# Substitutions in a nanobody designed against a KaiB domain-containing protein

The starting design is a nanobody (VHH) modelled against a KaiB domain-containing protein from an Acidobacteriota bacterium. It sits side-on, with CDR2 along a target helix, framework residues over the following loop, and CDR3 beside a strand.

Target sequence: MLLRRILRLVHPRPAVGKTRIELVLYVSAASSHTATARRNCEALLARFDQRRVRFEVCDISRHPDRAESDGICFTPVLMKKRPLPRAYVIGDLSNTAALMDLLVSCGVDPLR

Starting nanobody: EVQLVESGGGLVQAGGSLRLSCVASGIDIADHNMAWYRQPPGNERDWVATIFPLAPAYADSVKGRFTVSRDNAKNTLYLQMNSLEPEDTATYYCWDNQREIWGQGTLVTVSS

Backbone model:
């Protein structure tokens, strides 16, 4: 069973204007894992429709209040902020399967 | 006030090249996630290429022929289109993910 065939079996949500999946990658500028995590996220997310996926990078050294309010205790970590419930992918995303599964579960397919 | 303006479209013979520009005003695009889309006559708007700060991605139909890039000093996104084919005929639009805005589009016509 190919990933493409599995994606066809997922029932996409009806189009509702500008509904978007919101993702935040929390990093620390001091961490040696920051560049790897960011590159892996960007490489995967660049394959997705930018009208459906909002992605930002948050450096916790510059925004400690935001990290605290979002419950971020470790970096790197990717948080799906929307749609609820929140979900987290811990680590540098060298294995993208968890993020891919998360996006597919939200009804978003990679573009060809 | 916030605006994306595409230019560089025109009539070109198959095998030719064009470079499209998308000039941003009212925003700084240096770290933005941006994309090119195209709308062939009578069809839906299709994804062409995405540029993140660290990673680009391309639709399978344009890989190896098109290159997306940006010039931060000019606040401009580019699409270099080489080896153009009649199937590349479309209106090309840039999209800024952070502000969720489109440019007005620039028409590319590729003749046989």
């Amino acid at each position: 069973m190919l990933l493409r065939r599995i994606l066809r079996l997922v029932h996409p949500r009806p189009a509702v204007g500008k509904t978007r999946i919101e993702l935040v990658l929390y990093v620390s500028a001091a961490s040696s894992h920051t560049a790897t995590a960011r590159r892996n996220c960007e490489a995967l997310l660049a394959r997705f429709d930018q009208r459906r996926v909002r992605f930002e990078v948050c450096d916790i050294s510059r925004h400690p209040d935001r990290a605290e309010s979002d419950g971020i205790c470790f970096t790197p970590v990717l948080m799906k902020k929307r749609p609820l419930p929140r979900a987290y992918v811990i680590g540098d995303l060298s294995n993208t399967a968890a993020l891919m599964d998360l996006l597919v579960s939200c009804g978003v397919d990679p573009l060809r | 006030e916030v605006q994306l303006v595409e230019s560089g479209g025109g009539l070109v013979q198959a095998g030719g090249s064009l470079r499209l520009s998308c000039v941003a005003s009212g925003i700084d695009i240096a770290d933005h996630n941006m994309a090119w889309y195209r709308q062939p006559p009578g069809n839906e708007r299709d994804w062409v290429a995405t540029i993140f700060p660290l990673a680009p991605a391309y639709a399978d139909s344009v890989k190896g022929r098109f290159t997306v890039s940006r010039d931060n000093a000019k606040n401009t996104l580019y699409l270099q289109m080489n080896s153009l084919e009649p199937e590349d005929t479309a209106t090309y639009y840039c999209w800024d993910n952070q502000r969720e805005i489109w440019g007005q589009g620039t028409l590319v016509t590729v003749s046989s």

All structures and binding outcomes here are computational estimates, and none has been measured. Numbering is sequential along each chain and follows no antibody scheme. Residues belong to the nanobody unless marked as the target's.

In CDR2, F52 lies against target E42, L45, A46, Q50 and F55. T50 hydrogen-bonds to the backbone of target A46, and L54 rests on target R38 and E42. Y37, W95 and W102 gather around target R51, while W47 and D60 meet target R47 and the target's C-terminus. N33 and N97 hydrogen-bond to the strand's backbone, and E100 forms salt bridges with target R20 and R54.

## 1. Y58V

Y58V, in CDR2, is predicted to be beneficial and becomes the running best. Tyrosine and valine both hydrogen-bond to target R47 through their backbone, so the contacts do not explain the gain.

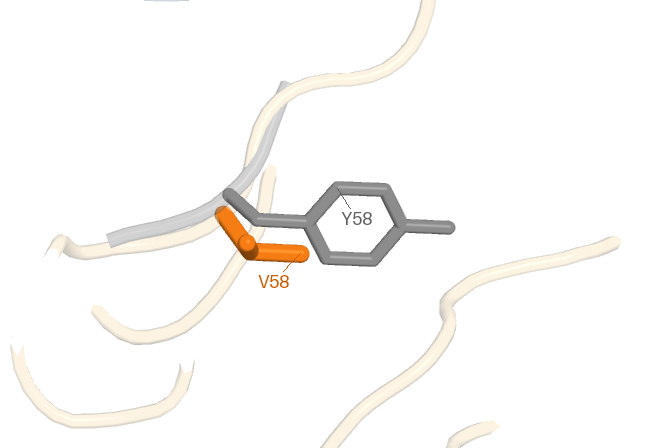
Y58V, with the old side chain gray and the new one orange; target residues, blue in close-ups, are too distant to be drawn here. Here and below, any dashes link polar atoms that lie close in one sampled model; the discussion ignores those that don't recur across predictions.

## 2. Q98D

Predicted affinity decreases with Q98D in CDR3, and the substitution is dropped. Glutamine only grazes target R54 and F55, whereas aspartate's backbone hydrogen-bonds to target R54. Nearby, N97 gains contact with target Q50 while A35 and W95 stop packing against it. That rearrangement may cost more than the new bonds return.

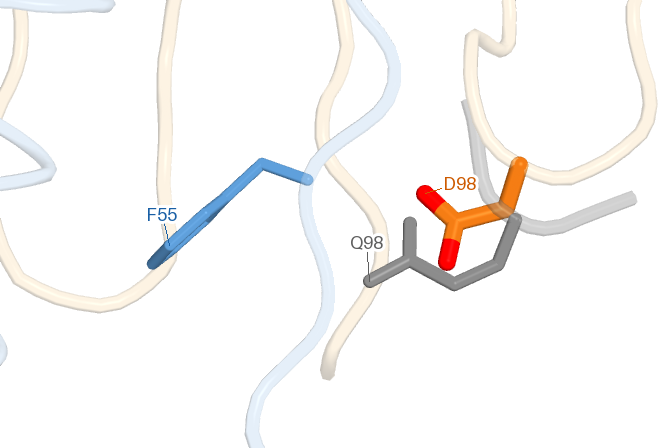
Q98D beside target F55.

## 3. P53G and N97E

Together, P53G and N97E are predicted to be strongly deleterious, and neither is kept. The variant has no reliable placement on the target. In the running best, P53 skims target R38 and E42, and N97 hydrogen-bonds to the backbone of target Q50 and V53. Glycine may loosen CDR2, and glutamate lacks asparagine's side-chain hydrogen-bond donor, but their effects cannot be separated.

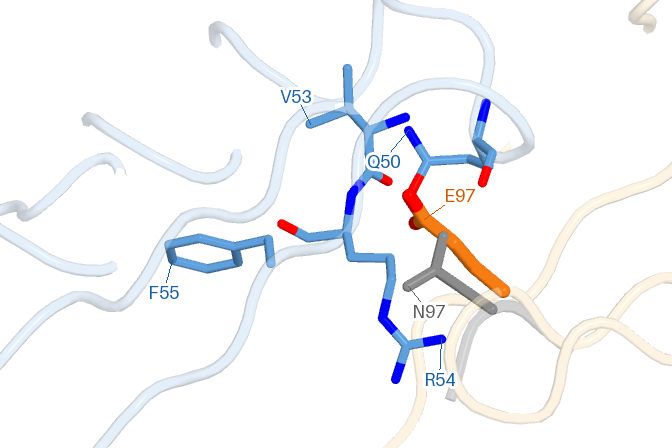
N97E laid onto the earlier design's pose, with target Q50, V53, R54 and F55.

## 4. A35R and F52L

Combining A35R with F52L sharply decreases predicted affinity, so the running best stands. No dependable binding mode emerges. A35 sits against target Q50, where a long arginine may not fit, and leucine may not reproduce the fit of F52 between the target's helix and strand. Either substitution could be responsible.

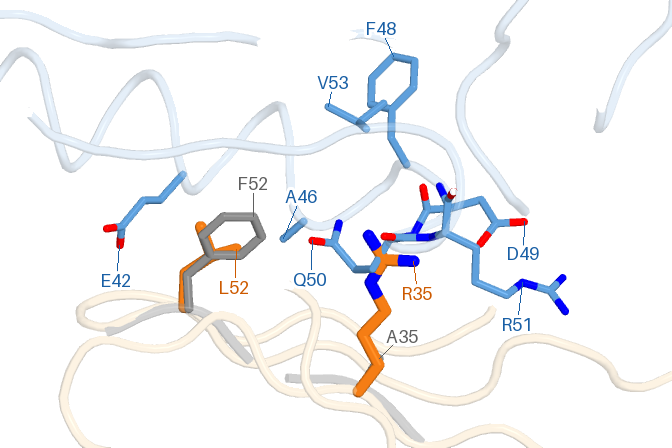
A35R and F52L on the earlier design's pose, near target E42, A46, Q50 and R51.

## 5. F52V and L54I

The variant with F52V and L54I shows a large decrease in predicted affinity and is discarded. V52 still reaches target E42 and A46 but no longer target L45, Q50 or F55. L54 lies along target R38, R39 and E42, whereas I54 makes no lasting contact. P53 settles against target E42, and T50 loses its hydrogen bond. Both new side chains branch close to the backbone, which may hinder the loop's fit against the helix.

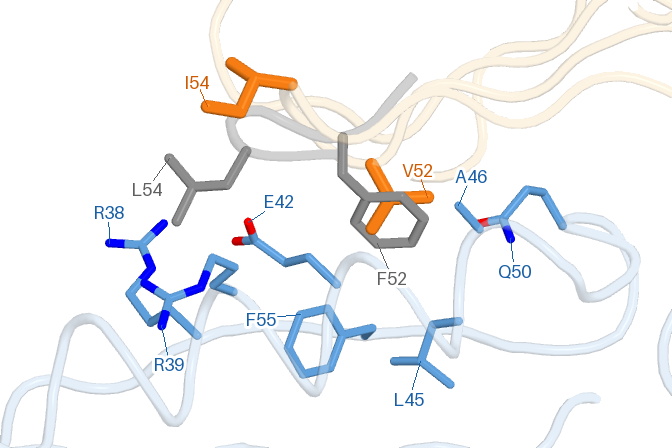
F52V and L54I with target R38, R39, E42, L45, A46, Q50 and F55.

## 6. F52M and N97S

F52M with N97S increases predicted affinity, and both join V58 in the running best. Methionine keeps phenylalanine's contacts with target E42, L45, A46 and F55, plausibly because it is long, flexible and nonpolar. Serine retains the hydrogen bond to the backbone of target Q50 but not that of target V53. Neither position 52 nor A35 now touches target Q50. These losses do not explain the improvement, and neither substitution can be credited alone.

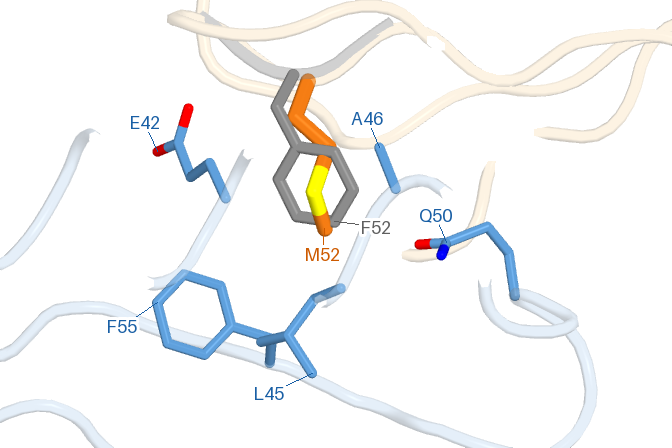
F52M among target E42, L45, A46, Q50 and F55.

## 7. T50H, M52N and L54Y

Three CDR2 substitutions, T50H, M52N and L54Y, are predicted to be highly deleterious as a set and are not carried forward. The variant's position on the target is uncertain. All three original residues lie against the target helix. Histidine and tyrosine may crowd that surface, while asparagine puts a polar amide where methionine covers nonpolar target L45, A46 and F55.

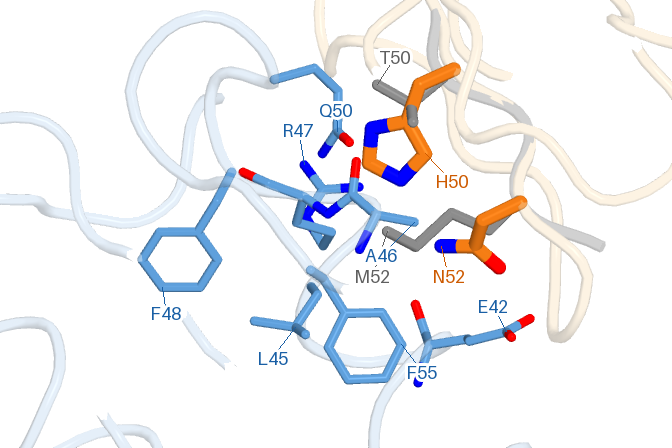
T50H and M52N overlaid on the earlier design's pose, near target E42, L45, A46, Q50 and F55.

## 8. M52F and W95E

Predicted affinity falls steeply with M52F and W95E, leaving the running best unchanged. The complex cannot be modelled with confidence. Earlier designs accommodate F52, so suspicion falls on W95E, although it is not tested alone. Tryptophan offers target R51 a broad aromatic face, which glutamate may be unable to replace despite its complementary charge.

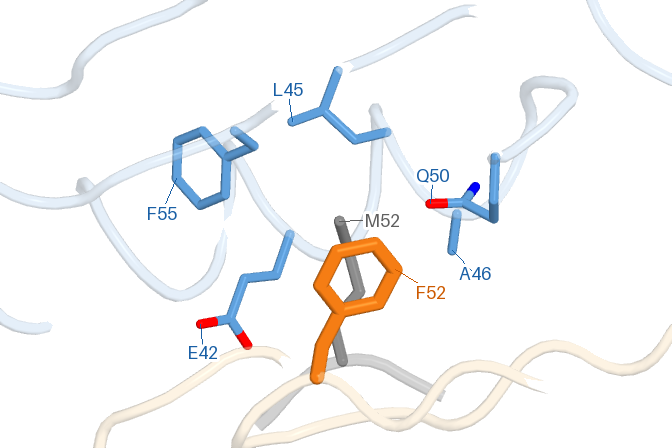
M52F with target E42, L45, A46, Q50 and F55.

## 9. L54D and S97N

Pairing L54D with S97N is predicted to be deleterious, and the pair is set aside. D54 keeps the backbone hydrogen bond to target E42, but gives up leucine's packing and brings a negative charge close to that glutamate. M52 also loses target F55. N97 hydrogen-bonds to target R20, Q50 and V53, which suggests that extra polar contacts there do not offset a poorer match at the helix.

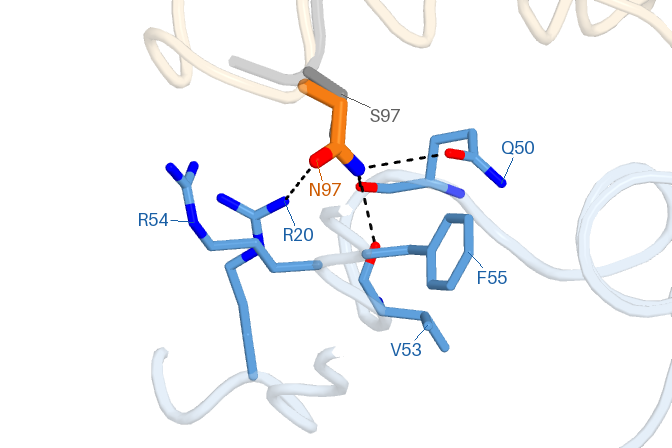
S97N near target R20, Q50, V53, R54 and F55.

## 10. V58Y and E100R

V58Y plus E100R is predicted to be roughly neutral, so the running best stays. R100 exchanges glutamate's salt bridges to target R20 and R54 for hydrogen bonds to target T19 and the backbone of target G17 and R51. It also lies against target R54 despite their like charges. Position 58 and D60 lose their bonds to target R47. Gains and losses may approximately cancel.

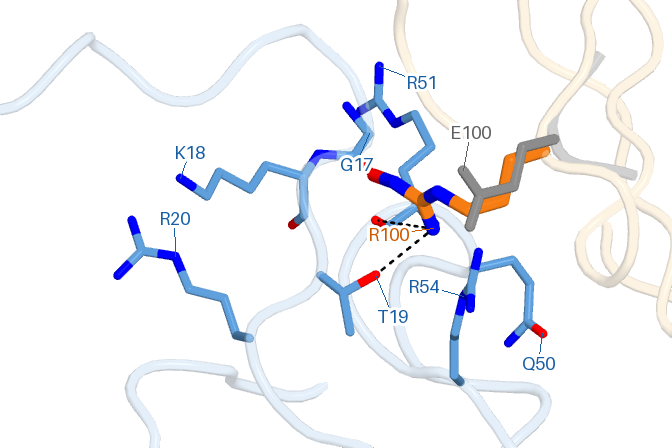
E100R with target residues including G17, T19, R20, R51 and R54.

## 11. A35T, L54R and V58I

With A35T, L54R and V58I, predicted affinity decreases, and none is retained. The nanobody's new R54 preserves the helix packing and forms a salt bridge with target E42, but approaches the positive target R38. Contacts at positions 35 and 58 hardly change. Elsewhere, N33 and M52 lose target F55, and W47 loses target R47. Repulsion or these indirect losses could outweigh the salt bridge.

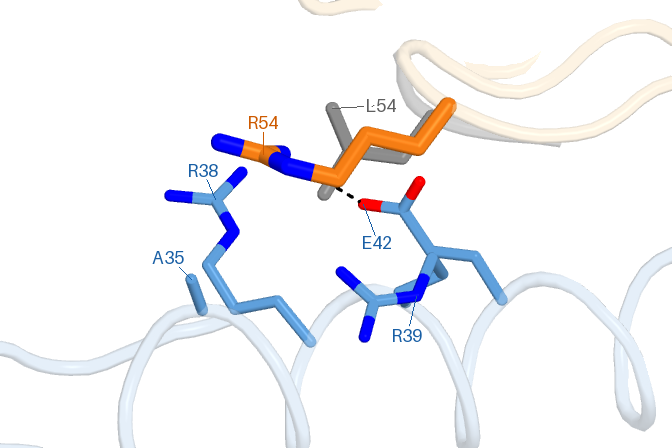
L54R beside target A35, R38, R39 and E42.

## 12. A59D

The single substitution A59D is predicted to be strongly deleterious and is rejected. Both alanine and aspartate make only glancing contact with target R112, and no salt bridge forms. W47 loses its packing against that arginine, while A35 regains target Q50. A disturbance near the target's C-terminus is possible, but these modest changes do not account for so large a drop.

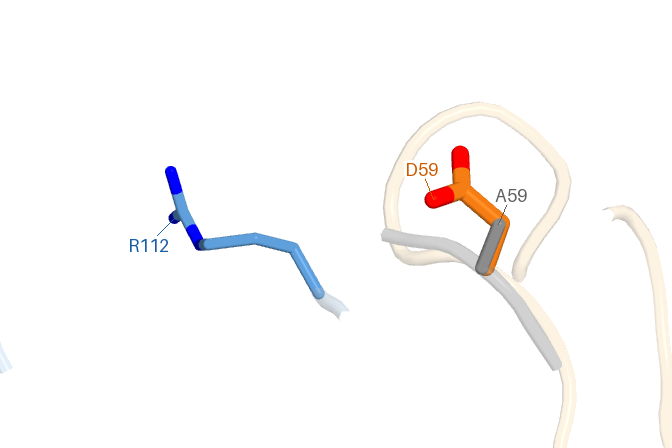
A59D next to target R112.

## 13. L54R, A57D and S97A

L54R, A57D and S97A together decrease predicted affinity, and the running best holds. D57 adds a salt bridge with target R47, and the nanobody's R54 again pairs with target E42 while nearing target R38. A97 loses serine's hydrogen bond to the backbone of target Q50, and M52 slips off target L45. The added charge pairs apparently fail to cover those costs.

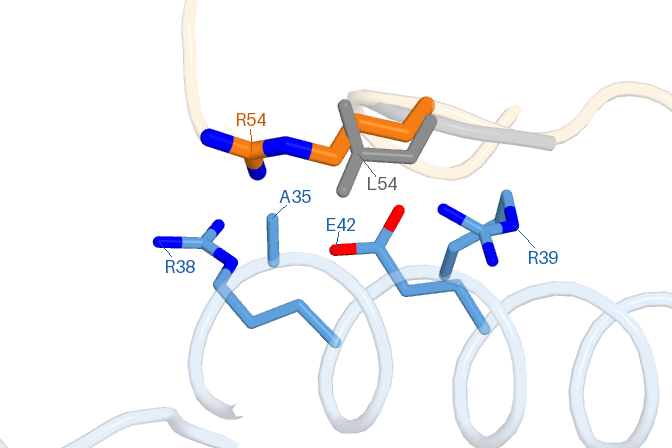
L54R with target A35, R38, R39 and E42.

## 14. M52N, L54K and A57M

A large decrease in predicted affinity follows M52N, L54K and A57M, so all are dropped. There is no trustworthy pose from which to read new contacts. M52 and L54 give way to polar or charged side chains, and methionine adds bulk where A57 sits against target A46 and R47. Both variants containing N52 fare badly, consistent with a nonpolar preference, though neither isolates it.

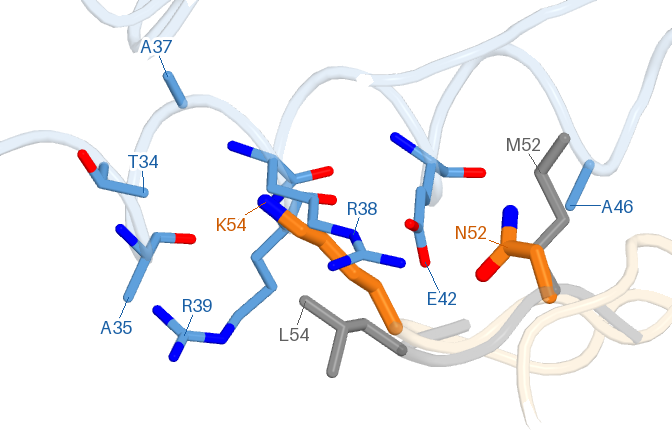
M52N and L54K placed on the earlier design's pose, near target R38, R39, E42 and A46.

## 15. T50W

On its own, T50W is predicted to be severely deleterious, and threonine stays. The variant finds no convincing fit. T50 tucks against target A46 and Q50 and hydrogen-bonds to the backbone of the former. Tryptophan removes the hydroxyl and is probably too large, a reading that also fits the earlier variant containing T50H.

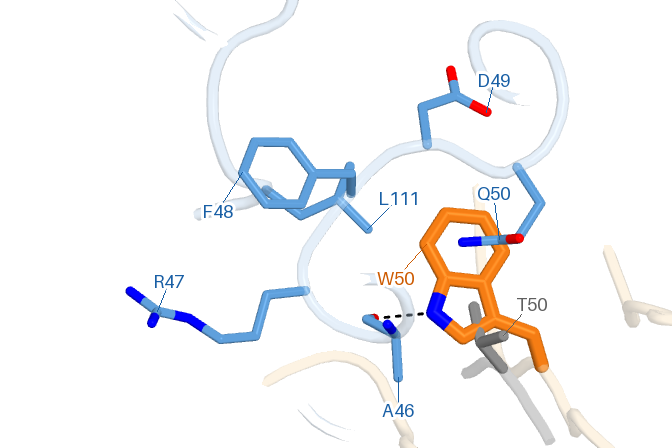
T50W laid onto the earlier design's pose, with target A46, R47, F48, D49, Q50 and L111.

## 16. P56A, V58E and Q98D

The combination of P56A, V58E and Q98D is predicted to be beneficial and becomes the running best. A56, like proline, only brushes target A46. E58 keeps the backbone hydrogen bond to target R47, and D98 adds one to target R54. S97 now bonds to target R20, while M52 loses target F55. Extra negative charge may suit this arginine-rich surface. However, Q98D alone is predicted to be deleterious in variant 2, where position 97 is asparagine, so either its effect depends on context or the other substitutions outweigh it.

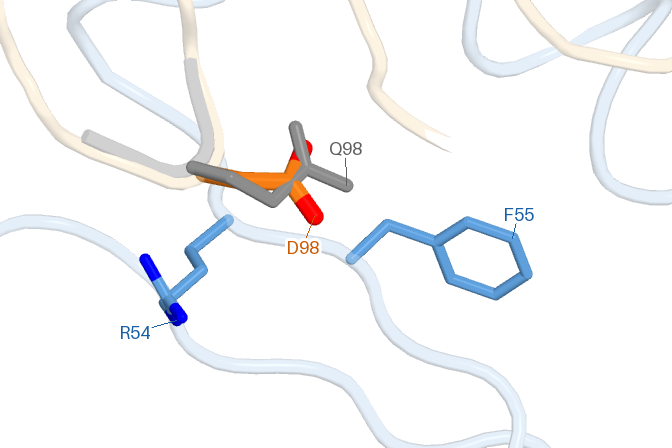
Q98D beside target R54 and F55.

## 17. M52I, E58Y and E100R

Predicted affinity decreases greatly with M52I, E58Y and E100R, and the variant is not adopted. I52 touches the same target residues as methionine. Y58 loses hold of target R47, as does the D60 salt bridge. R100 bonds to target G17, T19 and R51 but sits near the positive target R54, and positions 97 and 100 lose their bonds to target R20. Since Y58 with R100 is about neutral in variant 10, the difference may reflect branching at position 52 or the removal of E58.

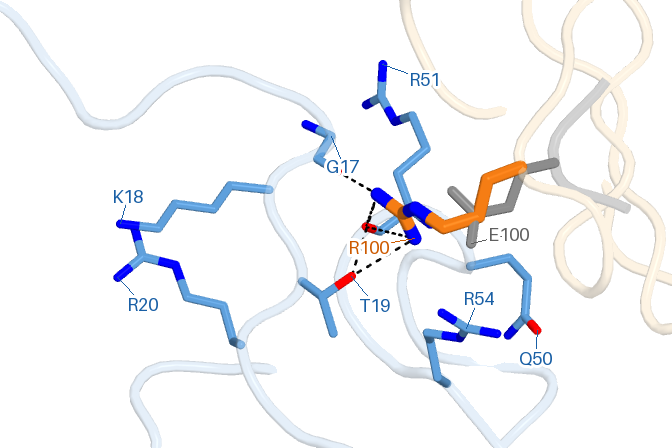
E100R among target G17, T19, R20, R51 and R54.

## The final design and what the predictions favor

Variant 16 is the best overall. It differs from the start by F52M, P56A, Y58E, N97S and Q98D, and has a confidently modelled interface and much higher predicted affinity.

Final nanobody: EVQLVESGGGLVQAGGSLRLSCVASGIDIADHNMAWYRQPPGNERDWVATIMPLAAAEADSVKGRFTVSRDNAKNTLYLQMNSLEPEDTATYYCWDSDREIWGQGTLVTVSS

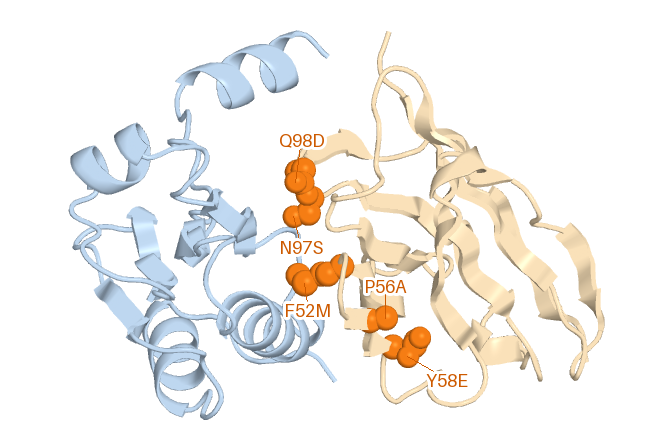
The final complex, with the target pale blue, the nanobody pale orange and side chains that differ from the start as orange spheres.

Along the target helix, the predictions favor a small hydrogen-bonding threonine at position 50, a long nonpolar methionine or phenylalanine at 52, and leucine at 54. Bulk at 50 is disfavored. So are variants with polar or beta-branched residues at 52 or charges at 54, although that evidence comes from combined substitutions.

The modelled interface also rests on aromatic Y37, W95 and W102 around target R51, on W47 and D60 at target R47 and R112, and on N33 at the strand. Of these, only W95 is varied, and never alone. Toward target R20, the favored design offers a small polar residue at 97 and an acid at 100, though arginine there is tolerated in one combination.

Acids at 58 and 98 are accommodated together, but the target's many arginines do not make negative charge useful everywhere: A59D is strongly disfavored even by itself. Overall, the predictions favor preserving close packing and hydrogen bonds to the target backbone over adding salt bridges at their expense.